Designing an antibody against a DUF2508 domain-containing protein

The target is a DUF2508 domain-containing protein from Peptostreptococcaceae.

Target sequence: MTYINFFKKEIDEEDQLINELRNAYSDLKSAESFFQSVKDPDLVDYAVFRLEAAKSRYSYFLKKAKESGVKSKSVYSL

Starting antibody, heavy and light variable domains, with residues numbered sequentially along each chain: VH: QVQLLQGGAGLLKPSETLSLTCAVYGGLLMLYAWSWIRQPPGKGLEWIGEILLDVFINYNPSLESRISISVDTSKNQVFLRVRFVTAADTAVYFCSGSPPDKDYIGVLKIWGQGTMVTVSS VL: DIVMTQSPLSLPVTPGEPASISCRSSQSLLHSNGNNYLVWYLQKPGQAPHLLIYLASKRDSGVPGRFSGSGSGTDFTLKISRVEVEDVGVYYCMQNLDDTNTFGQGTKLEIK

Here is the predicted structure of the unmutated complex.
């Protein structure tokens, strides 16, 4: 472990939150794409519920990021 | 693929409230941060503000006391209100979308056609 | 606010010749992640602006290869290797580093 990595431990919680937000956004894109492409009528309800769950997860982590003091541009930090 | 259609008032009297809409077609409003930009006749672009869902809202500090940006996710629409308008608010108003990812956050990728707003003197 | 200053403000060119537009910021746009948060737009006559370059040097999809962006920190350049008649319009730089985006004044490129 390098010297600089030793002092970055408090940043790990914000990085974890940003990673969760990034994953939620990726899942929302995927769920929307699936919803737009579904052709089998037996999958429509699944596509809708998946999309609504992804919307809720993204909204939740976006609000958690705001509450923890993350700026809107910080959501793309490495 | 994603398209923006703008609507709202075009001619106002001083002190009135400007209300503009931006309707999003072909995609989810939630997948983008939304910005408003204006351009007075013959002049440059001025960033008004941005909104990500109803959570992150940032305004141009010079306009902040008079502006409100909001969204309605069920209608897939973005709104701008500018209170107490003057002749200085005469401009073409654009809405724009940017994906909130590492490459495009804050990048005005998708643009509406613009709405001309005139405030009489 | 980060102030963005463009030069020249007016740029007459002969088709086939190169063009170069400068954009300077009052603060460094270089983020700790190594990226420069500088964007270039073109507004053709009678149209909305459209995206050309993001992250100082990356061309958006469909943008011709004759457009290139370069620079870092406070000094940025947009170059057109061979100007075509369709390139006329007003070029804007914009910073997207912080939560308050700001545009340059614009550079009007026109055929002389």
């Amino acid at each position: 472990m390098t010297y600089i990595n030793f002092f970055k431990k408090e940043i790990d919680e914000e990085d974890q939150l940003i990673n969760e937000l990034r994953n939620a956004y990726s899942d929302l894109k995927s769920a929307e794409s699936f919803f737009q492409s579904v052709k089998d009528p037996d999958l429509v309800d699944y596509a809708v519920f998946r999309l609504e769950a992804a919307k809720s997860r993204y909204s939740y982590f976006l609000k958690k990021a705001k509450e923890s003091g993350v700026k809107s541009k910080s959501v793309y930090s490495l | 693929q994603v398209q923006l259609l703008q609507g709202g008032a075009g001619l106002l009297k001083p002190s009135e409230t400007l209300s503009l809409t931006c309707a999003v077609y072909g995609g989810l409003l939630m997948l983008y941060a939304w910005s408003w930009i204006r351009q007075p006749p013959g002049k440059g672009l001025e960033w008004i503000g941005e909104i990500l869902l109803d959570v992150f809202i940032n305004y141009n500090p010079s306009l902040e006391s008079r502006i409100s940006i909001s969204v309605d996710t069920s209608k897939n629409q973005v709104f701008l209100r500018v209170r107490f308008v003057t002749a200085a608010d005469t401009a073409v108003y654009f809405c724009s979308g940017s994906p909130p990812d590492k490459d495009y956050i804050g990048v005005l990728k998708i643009w509406g056609q613009g709405t001309m707003v005139t405030v009489s003197s | 606010d980060i102030v963005m200053t463009q030069s020249p403000l007016s740029l007459p060119v002969t088709p086939g010749e190169p063009a170069s537009i400068s954009c300077r910021s009052s603060q460094s746009l270089l983020h700790s992640n190594g990226n420069n948060y500088l964007v270039w737009y073109l507004q053709k006559p009678g149209q909305a602006p459209h995206l050309l370059i993001y992250l100082a040097s990356k061309r958006d999809s469909g943008v011709p290869g004759r457009f290139s962006g370069s620079g870092s920190g406070t000094d940025f350049t947009l170059k057109i290797s061979r100007v075509e008649v369709e390139d006329v319009g007003v070029y804007y730089c914009m910073q997207n580093l912080d939560d308050t985006n700001t545009f340059g004044q614009g550079t009007k490129l026109e055929i002389k």

Every structure here is a computed model and every outcome a prediction drawn from such models, not a laboratory measurement.

What happens if two neighbours in CDR-H1, the first heavy-chain binding loop, both become tryptophan: heavy-chain p.Met30Trp and p.Leu31Trp? The pair ranks far lower than the starting design, which stays the baseline. Before the swaps, Met30 packs against the target's Leu28 and Lys55, while Leu31 lies against Tyr25, Leu28, Lys29 and Glu32 and its backbone hydrogen-bonds to Tyr25. Afterwards, the model cannot place either tryptophan reliably. Perhaps two such large side chains are too bulky for this closely packed patch.

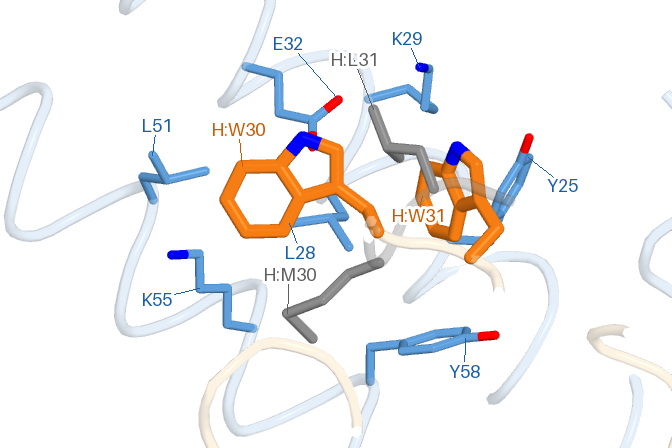
Heavy-chain p.Met30Trp and p.Leu31Trp near the target's Tyr25, Leu28, Lys29, Glu32 and Lys55, with old side chains gray, new ones orange and target residues blue. These views use one predicted model apiece and draw its polar contacts as dashes; the text follows the consensus of the predictions, so the two can differ.

Can the third loops of both chains take something greasier, with heavy-chain p.Asp101Tyr in CDR-H3 and light-chain p.Asp98Leu in CDR-L3? By the score this double swap is far inferior, and the baseline is unchanged. Heavy-chain Asp101 only grazes the target's Tyr76, but light-chain Asp98 makes a backbone hydrogen bond to Lys73. Neither replacement has a dependable modelled position. One plausible cost is the loss of Asp98's negative charge close to a positive lysine.

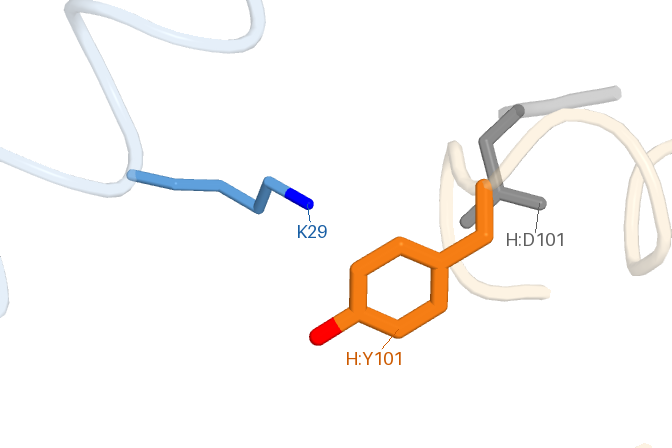
Heavy-chain p.Asp101Tyr laid onto the baseline's pose, with the target's Lys29 drawn.

What about four heavy-chain swaps at once: p.Leu28Arg and p.Met30Trp in CDR-H1, with p.Val55Trp and p.Asn58Ile in CDR-H2? The modelled interaction gets much weaker, so the baseline holds. Leu28 starts out against the target's Glu32 and Lys55. Val55 packs on Leu62, Lys63 and Lys66, and its backbone bonds to Lys66; Asn58 has no lasting contact. No trustworthy arrangement emerges for the four newcomers. Arg28 would bring positive charge towards Lys55, a likely source of repulsion, though the round cannot separate it from its companions.

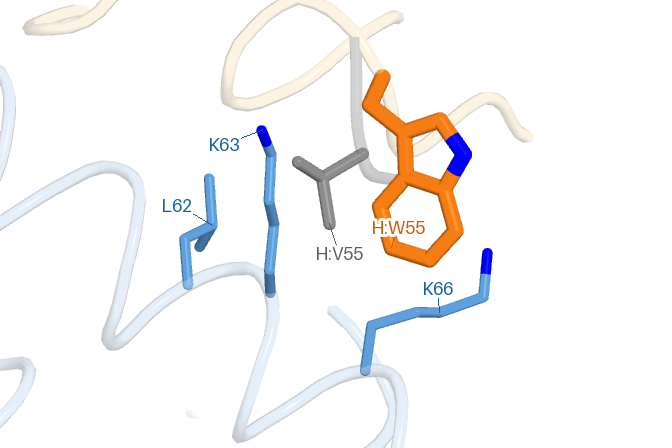
Heavy-chain p.Val55Trp laid onto the baseline's pose beside the target's Leu62, Lys63 and Lys66.

Would more polar heavy-chain loops do better, using p.Met30Glu and p.Leu52Gln, alongside light-chain p.Asn33Leu in CDR-L1 and p.Asp99Ser in CDR-L3? This set ranks far lower, and nothing is carried forward. Met30 gives up its place against Leu28 and Lys55, and Leu52, in CDR-H2, its packing on the target's Leu62. The two light-chain residues have only glancing contacts to begin with. All four new side chains are left without a convincing placement. Polar Gln52 is probably a poorer partner than leucine for greasy Leu62.

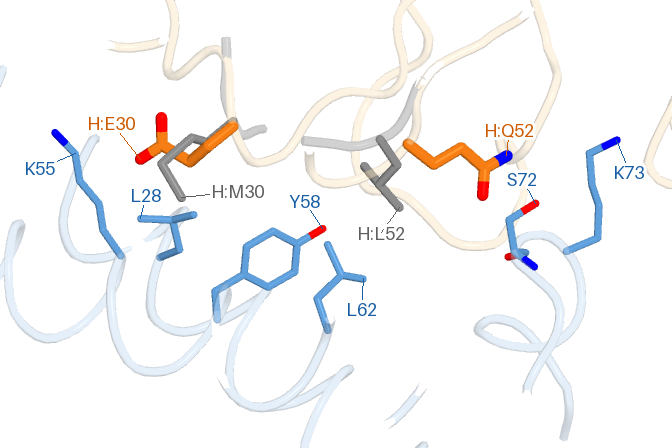
Heavy-chain p.Met30Glu and p.Leu52Gln laid onto the baseline's pose, with the target's Leu28, Lys55, Tyr58 and Leu62 among the residues drawn.

Now consider heavy-chain p.Asn58Asp in CDR-H2, p.Pro100Leu and p.Ile105Arg in CDR-H3, and light-chain p.Asp99Glu in CDR-L3: where does that combination land? It ranks higher, and all four swaps enter the new baseline. Asp58 gains a hydrogen bond to the target's Ser72. Leu100 keeps Pro100's contact with Tyr25 and adds Tyr76, while Arg105 still packs on Lys73 and Tyr76, as Ile105 did. Glu99 now packs on Lys71 and Lys73, and its side chain hydrogen-bonds to both the backbone and side chain of Ser72. The longer acid may simply reach this lysine-rich edge better, but the credit belongs to the group.

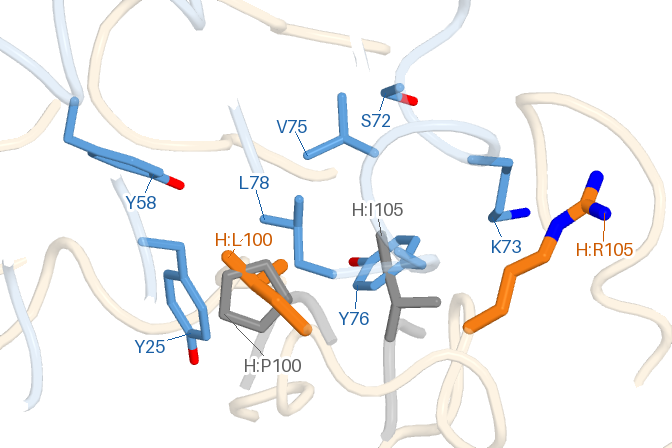
Heavy-chain p.Pro100Leu and p.Ile105Arg near the target's Tyr25, Lys73 and Tyr76.

Does CDR-H2 tolerate the loss of two acids, through heavy-chain p.Asp54Ala and p.Asp58Trp? Far from it: the pair is much inferior by the score, and the baseline remains. Asp54 lies at the fringe of the target's Lys63, whereas Asp58 hydrogen-bonds to Ser72. With both replaced, the modelled contacts can no longer be trusted. Tryptophan is much larger than aspartate, so crowding beside Ser72 is a reasonable suspicion.

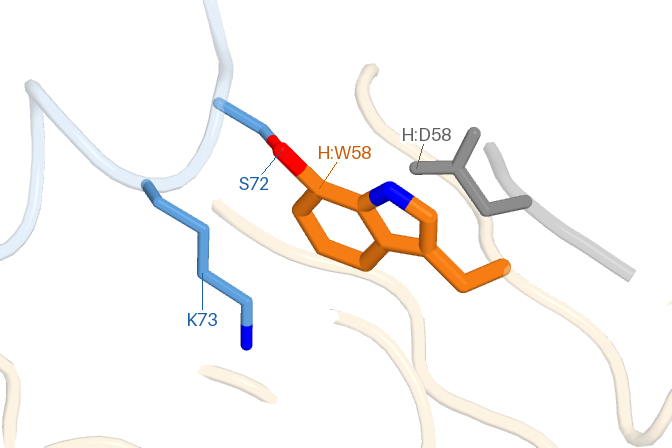
Heavy-chain p.Asp58Trp near the target's Ser72 and Lys73.

If an aromatic ring works at heavy-chain 56, will a bigger one work too, tried as p.Phe56Trp together with p.Leu100Thr? The modelled interaction becomes far weaker, and neither swap is kept. Phe56, in CDR-H2, nestles among the target's Leu62, Lys66, Val70, Lys71, Ser72 and Val75; Leu100, in CDR-H3, rests on Tyr25 and Tyr76. No reliable pose shows what replaces those contacts. A site already surrounded by neighbours probably has little room for tryptophan, although the threonine could be just as costly.

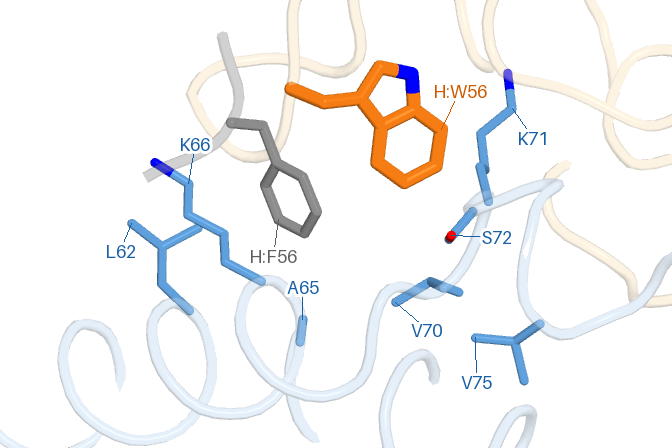
Heavy-chain p.Phe56Trp among the target's Leu62, Lys66, Val70, Lys71, Ser72 and Val75.

How much can CDR-H2 be rewritten, with heavy-chain p.Leu52Phe, p.Leu53Gln and p.Val55Gln, plus light-chain p.Leu97Glu in CDR-L3? The result ranks lower, a plain loss rather than a dramatic one, so the baseline stands. Phe52 retains Leu62 and Val75 and adds the target's Tyr58. Gln53 keeps Leu62 but loses Ser59, while Gln55 drops Lys63 yet preserves the backbone bond to Lys66. Glu97 loses a faint touch on Lys73. Most contacts survive, so they explain the drop only partly; polar glutamines against greasy Leu62 may be a poorer match.

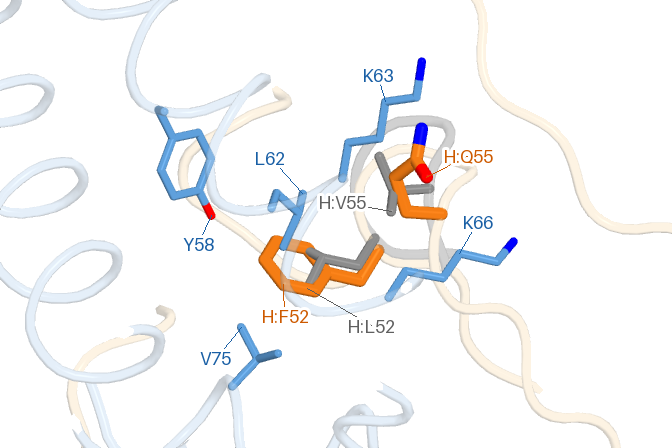
Heavy-chain p.Leu52Phe and p.Val55Gln near the target's Tyr58, Leu62, Lys63, Lys66 and Val75.

What do residues at the edge of the contact area contribute, if heavy-chain p.Asp54Val, p.Asp101Thr, p.Tyr104Phe and p.Gly106Phe arrive together? This version falls far below the baseline, which is retained. Asp54 brushes the target's Lys63, Asp101 and Tyr104 brush Tyr76, and Gly106 lies near Lys73 and Tyr76. None of the four replacements settles into a credible position. Phe106 puts a large ring where glycine has no side chain at all, a possible clash in CDR-H3.

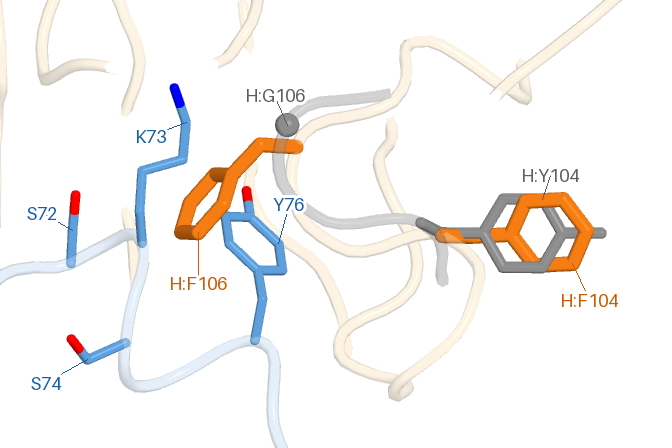
Heavy-chain p.Tyr104Phe and p.Gly106Phe laid onto the baseline's pose near the target's Ser72, Lys73 and Tyr76.

Could small adjustments at the main contact positions add up: heavy-chain p.Leu31Tyr, p.Val55Ala and p.Phe56Tyr, with light-chain p.Asp98Asn? Together they are far inferior by the score, and the baseline does not move. Leu31 had been packing on the target's Tyr25, Leu28 and Lys29, Val55 on Leu62, Lys63 and Lys66, and Phe56 on a broad patch including Leu62 and Val75. Asp98 had its backbone bond to Lys73. The model gives no dependable substitute for any of these. Alanine offers less greasy surface than valine, which may hurt at 55, but four swaps share the blame.

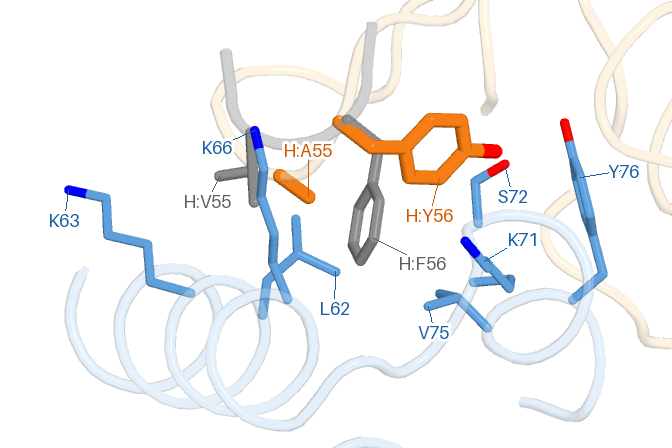
Heavy-chain p.Val55Ala and p.Phe56Tyr laid onto the baseline's pose near the target's Leu62, Lys63, Lys66 and Val75.

What if position 58 returns to its original residue, heavy-chain p.Asp58Asn, while CDR-H3 takes p.Asp101His? The pair ranks higher, and both swaps join the baseline. Asn58 keeps the hydrogen bond to the target's Ser72, as a similarly sized polar side chain plausibly can. His101 gains a bond with Tyr76 between the two backbones, so the histidine ring is not what makes it. Elsewhere, Met30's backbone now bonds to Tyr58, although a few packing contacts disappear. The benefit cannot be split between the two swaps.

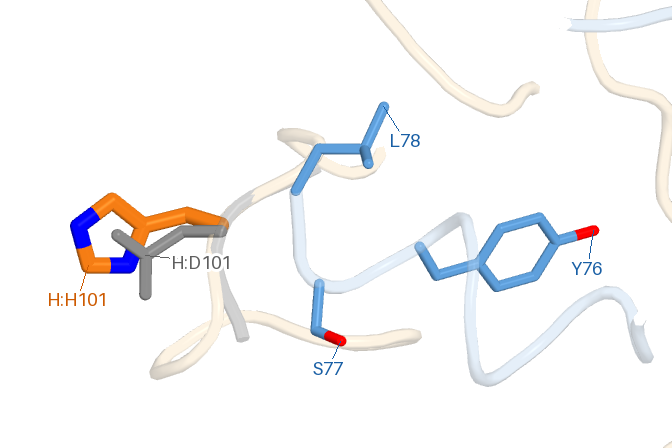
Heavy-chain p.Asp101His near the target's Tyr76, Ser77 and Leu78.

Do two extra tyrosines help, as heavy-chain p.Met30Tyr in CDR-H1 and p.Lys102Tyr in CDR-H3? The modelled interaction gets weaker, and the baseline keeps Met30 and Lys102. Tyr30 still packs on the target's Leu28, Lys55 and Tyr58 but loses the backbone bond to Tyr58. Tyr102 gains a backbone-to-backbone bond with Tyr76 and packs on Ser77, while heavy-chain Glu50 and Leu52 lose packing on Tyr76. With gains and losses so mixed, the contacts do not settle why the pair falls behind.

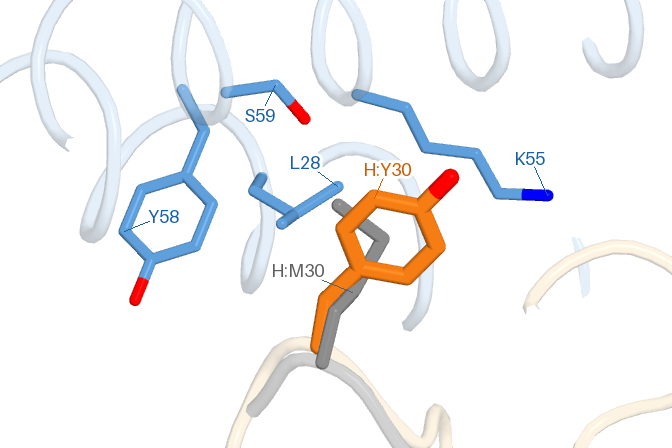
Heavy-chain p.Met30Tyr near the target's Leu28, Lys55 and Tyr58.

Can swaps with almost no contact of their own matter, such as heavy-chain p.Pro99Asp and p.Lys109Ala in CDR-H3? This combination is superior by the score, and both swaps are carried forward. Asp99 merely skims the target's Tyr25 and Tyr76, and position 109 touches nothing before or after. Nearby, Leu100's backbone bonds to Tyr25, and light-chain Glu99 gains a side-chain bond to Lys73's backbone, but His101 loses its bond with Tyr76. Less positive charge on the binder may suit a lysine-rich target; the contacts alone do not prove it.

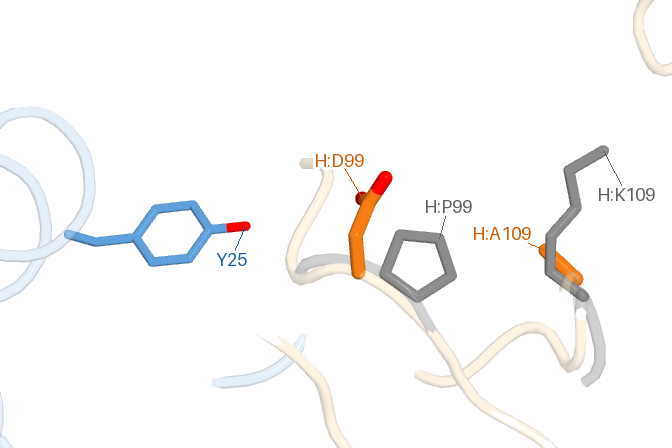
Heavy-chain p.Pro99Asp and p.Lys109Ala, with the target's Tyr25 drawn.

Is a side chain of nearly the same size enough in CDR-H1, testing heavy-chain p.Leu31Ile with p.Asp54Thr in CDR-H2? The answer ranks far lower, and the baseline is untouched. Leu31 packs on the target's Tyr25, Leu28 and Lys29, and Asp54 sits at the margin of Lys63. Once both change, no firm binding pose remains. Threonine removes Asp54's negative charge near that lysine, a possible cost, but p.Leu31Ile may contribute as much.

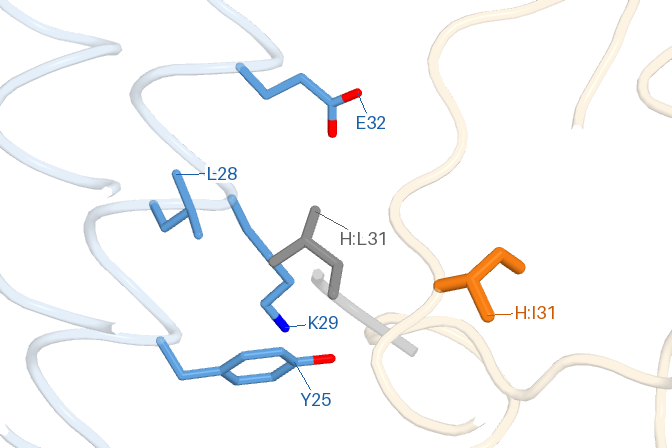
Heavy-chain p.Leu31Ile laid onto the baseline's pose near the target's Tyr25, Leu28, Lys29 and Glu32.

What does added negative charge do in CDR-L1, through light-chain p.His31Asp and p.Asn33Asp? It leaves the ranking essentially level, and the baseline is kept. Neither position holds a steady contact before or after. Some contacts elsewhere fade, including heavy-chain Leu100's backbone bond to the target's Tyr25, without a clear change in rank. These positions are probably too far from the target for the new charges to matter much.

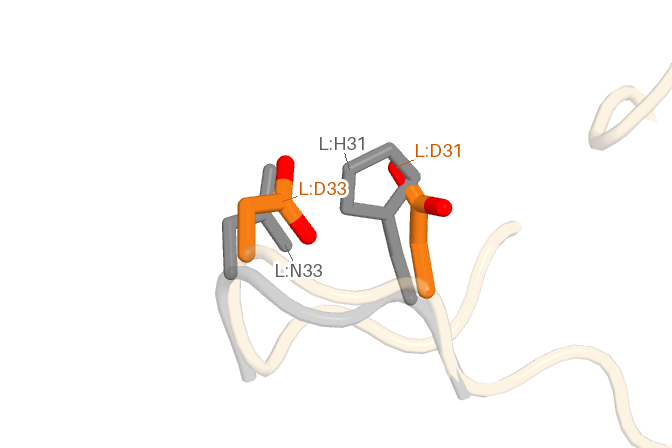
Light-chain p.His31Asp and p.Asn33Asp, with no target residue close enough to be drawn.

And in the middle of CDR-H2, what follows from heavy-chain p.Glu50Trp and p.Leu52Val? The double swap is far inferior by the score, so the baseline stays as it is. Glu50 hydrogen-bonds to the target's Tyr76 and packs on it; Trp50 packs on Tyr76 and Ser72 without that bond. Val52 holds Leu62 and Val75 but loses Tyr76. Asn58's bond to Ser72 also goes, as do the backbone bonds from light-chain Asn96 and Asp98 to Lys73. Replacing a charged acid with a bulky, largely greasy ring is a likely part of the problem.

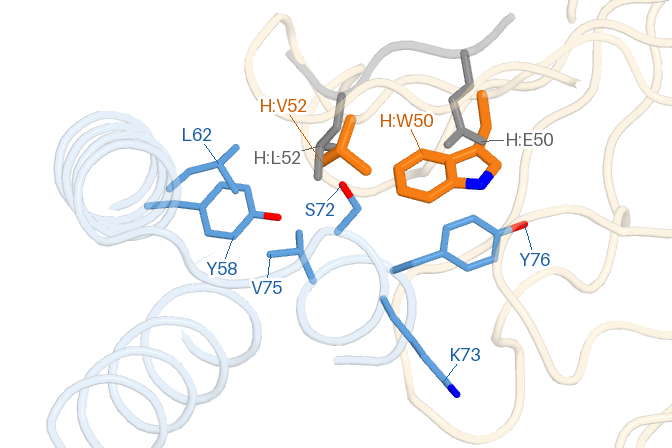
Heavy-chain p.Glu50Trp and p.Leu52Val near the target's Leu62, Ser72, Val75 and Tyr76.

The best design overall is therefore the baseline built up to p.Pro99Asp and p.Lys109Ala, and it ranks far higher than the starting antibody: VH: QVQLLQGGAGLLKPSETLSLTCAVYGGLLMLYAWSWIRQPPGKGLEWIGEILLDVFINYNPSLESRISISVDTSKNQVFLRVRFVTAADTAVYFCSGSDLHKDYRGVLAIWGQGTMVTVSS VL: DIVMTQSPLSLPVTPGEPASISCRSSQSLLHSNGNNYLVWYLQKPGQAPHLLIYLASKRDSGVPGRFSGSGSGTDFTLKISRVEVEDVGVYYCMQNLDETNTFGQGTKLEIK

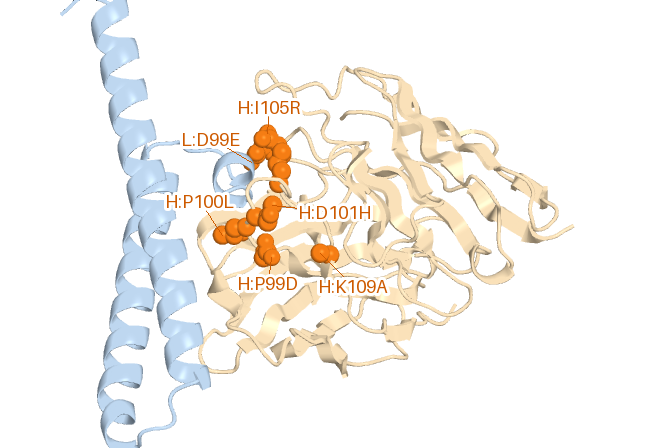
The whole complex, target pale blue and binder pale orange, with side chains that differ from the starting antibody shown as orange spheres.

So what does this target want from a binder? The predictions favor a greasy heavy-chain surface: Leu31 against Tyr25 and Leu28, Leu52 and Val55 against Leu62, and Phe56 between Leu62 and Val75. Every replacement tried at these four positions ranks lower, though always in company, so the blame stays shared. Met30 also looks worth keeping, as tryptophan, glutamate and tyrosine all appear in losing combinations.

Around that surface, the predictions favor well-placed polar groups. Heavy-chain Glu50 meets Tyr76, and a small polar residue at 58, asparagine or aspartate, can bond to Ser72. On the light chain, Glu99 suits the edge formed by Lys71, Ser72 and Lys73, while Asp98 is best left alone. In CDR-H3, Leu100 serves Tyr25 and Tyr76 well, in modelled terms. His101, Arg105, Asp99 and Ala109 also belong to improved combinations, but their separate worth is unknown.

What should be avoided? The predictions speak against tryptophan at the heavy-chain positions where it was tried, 30, 31, 50, 55, 56 and 58, against positive charge at 28 beside Lys55, and against giving up Asp54 near Lys63. Each warning comes from combined swaps, so each is a sensible default rather than a settled rule.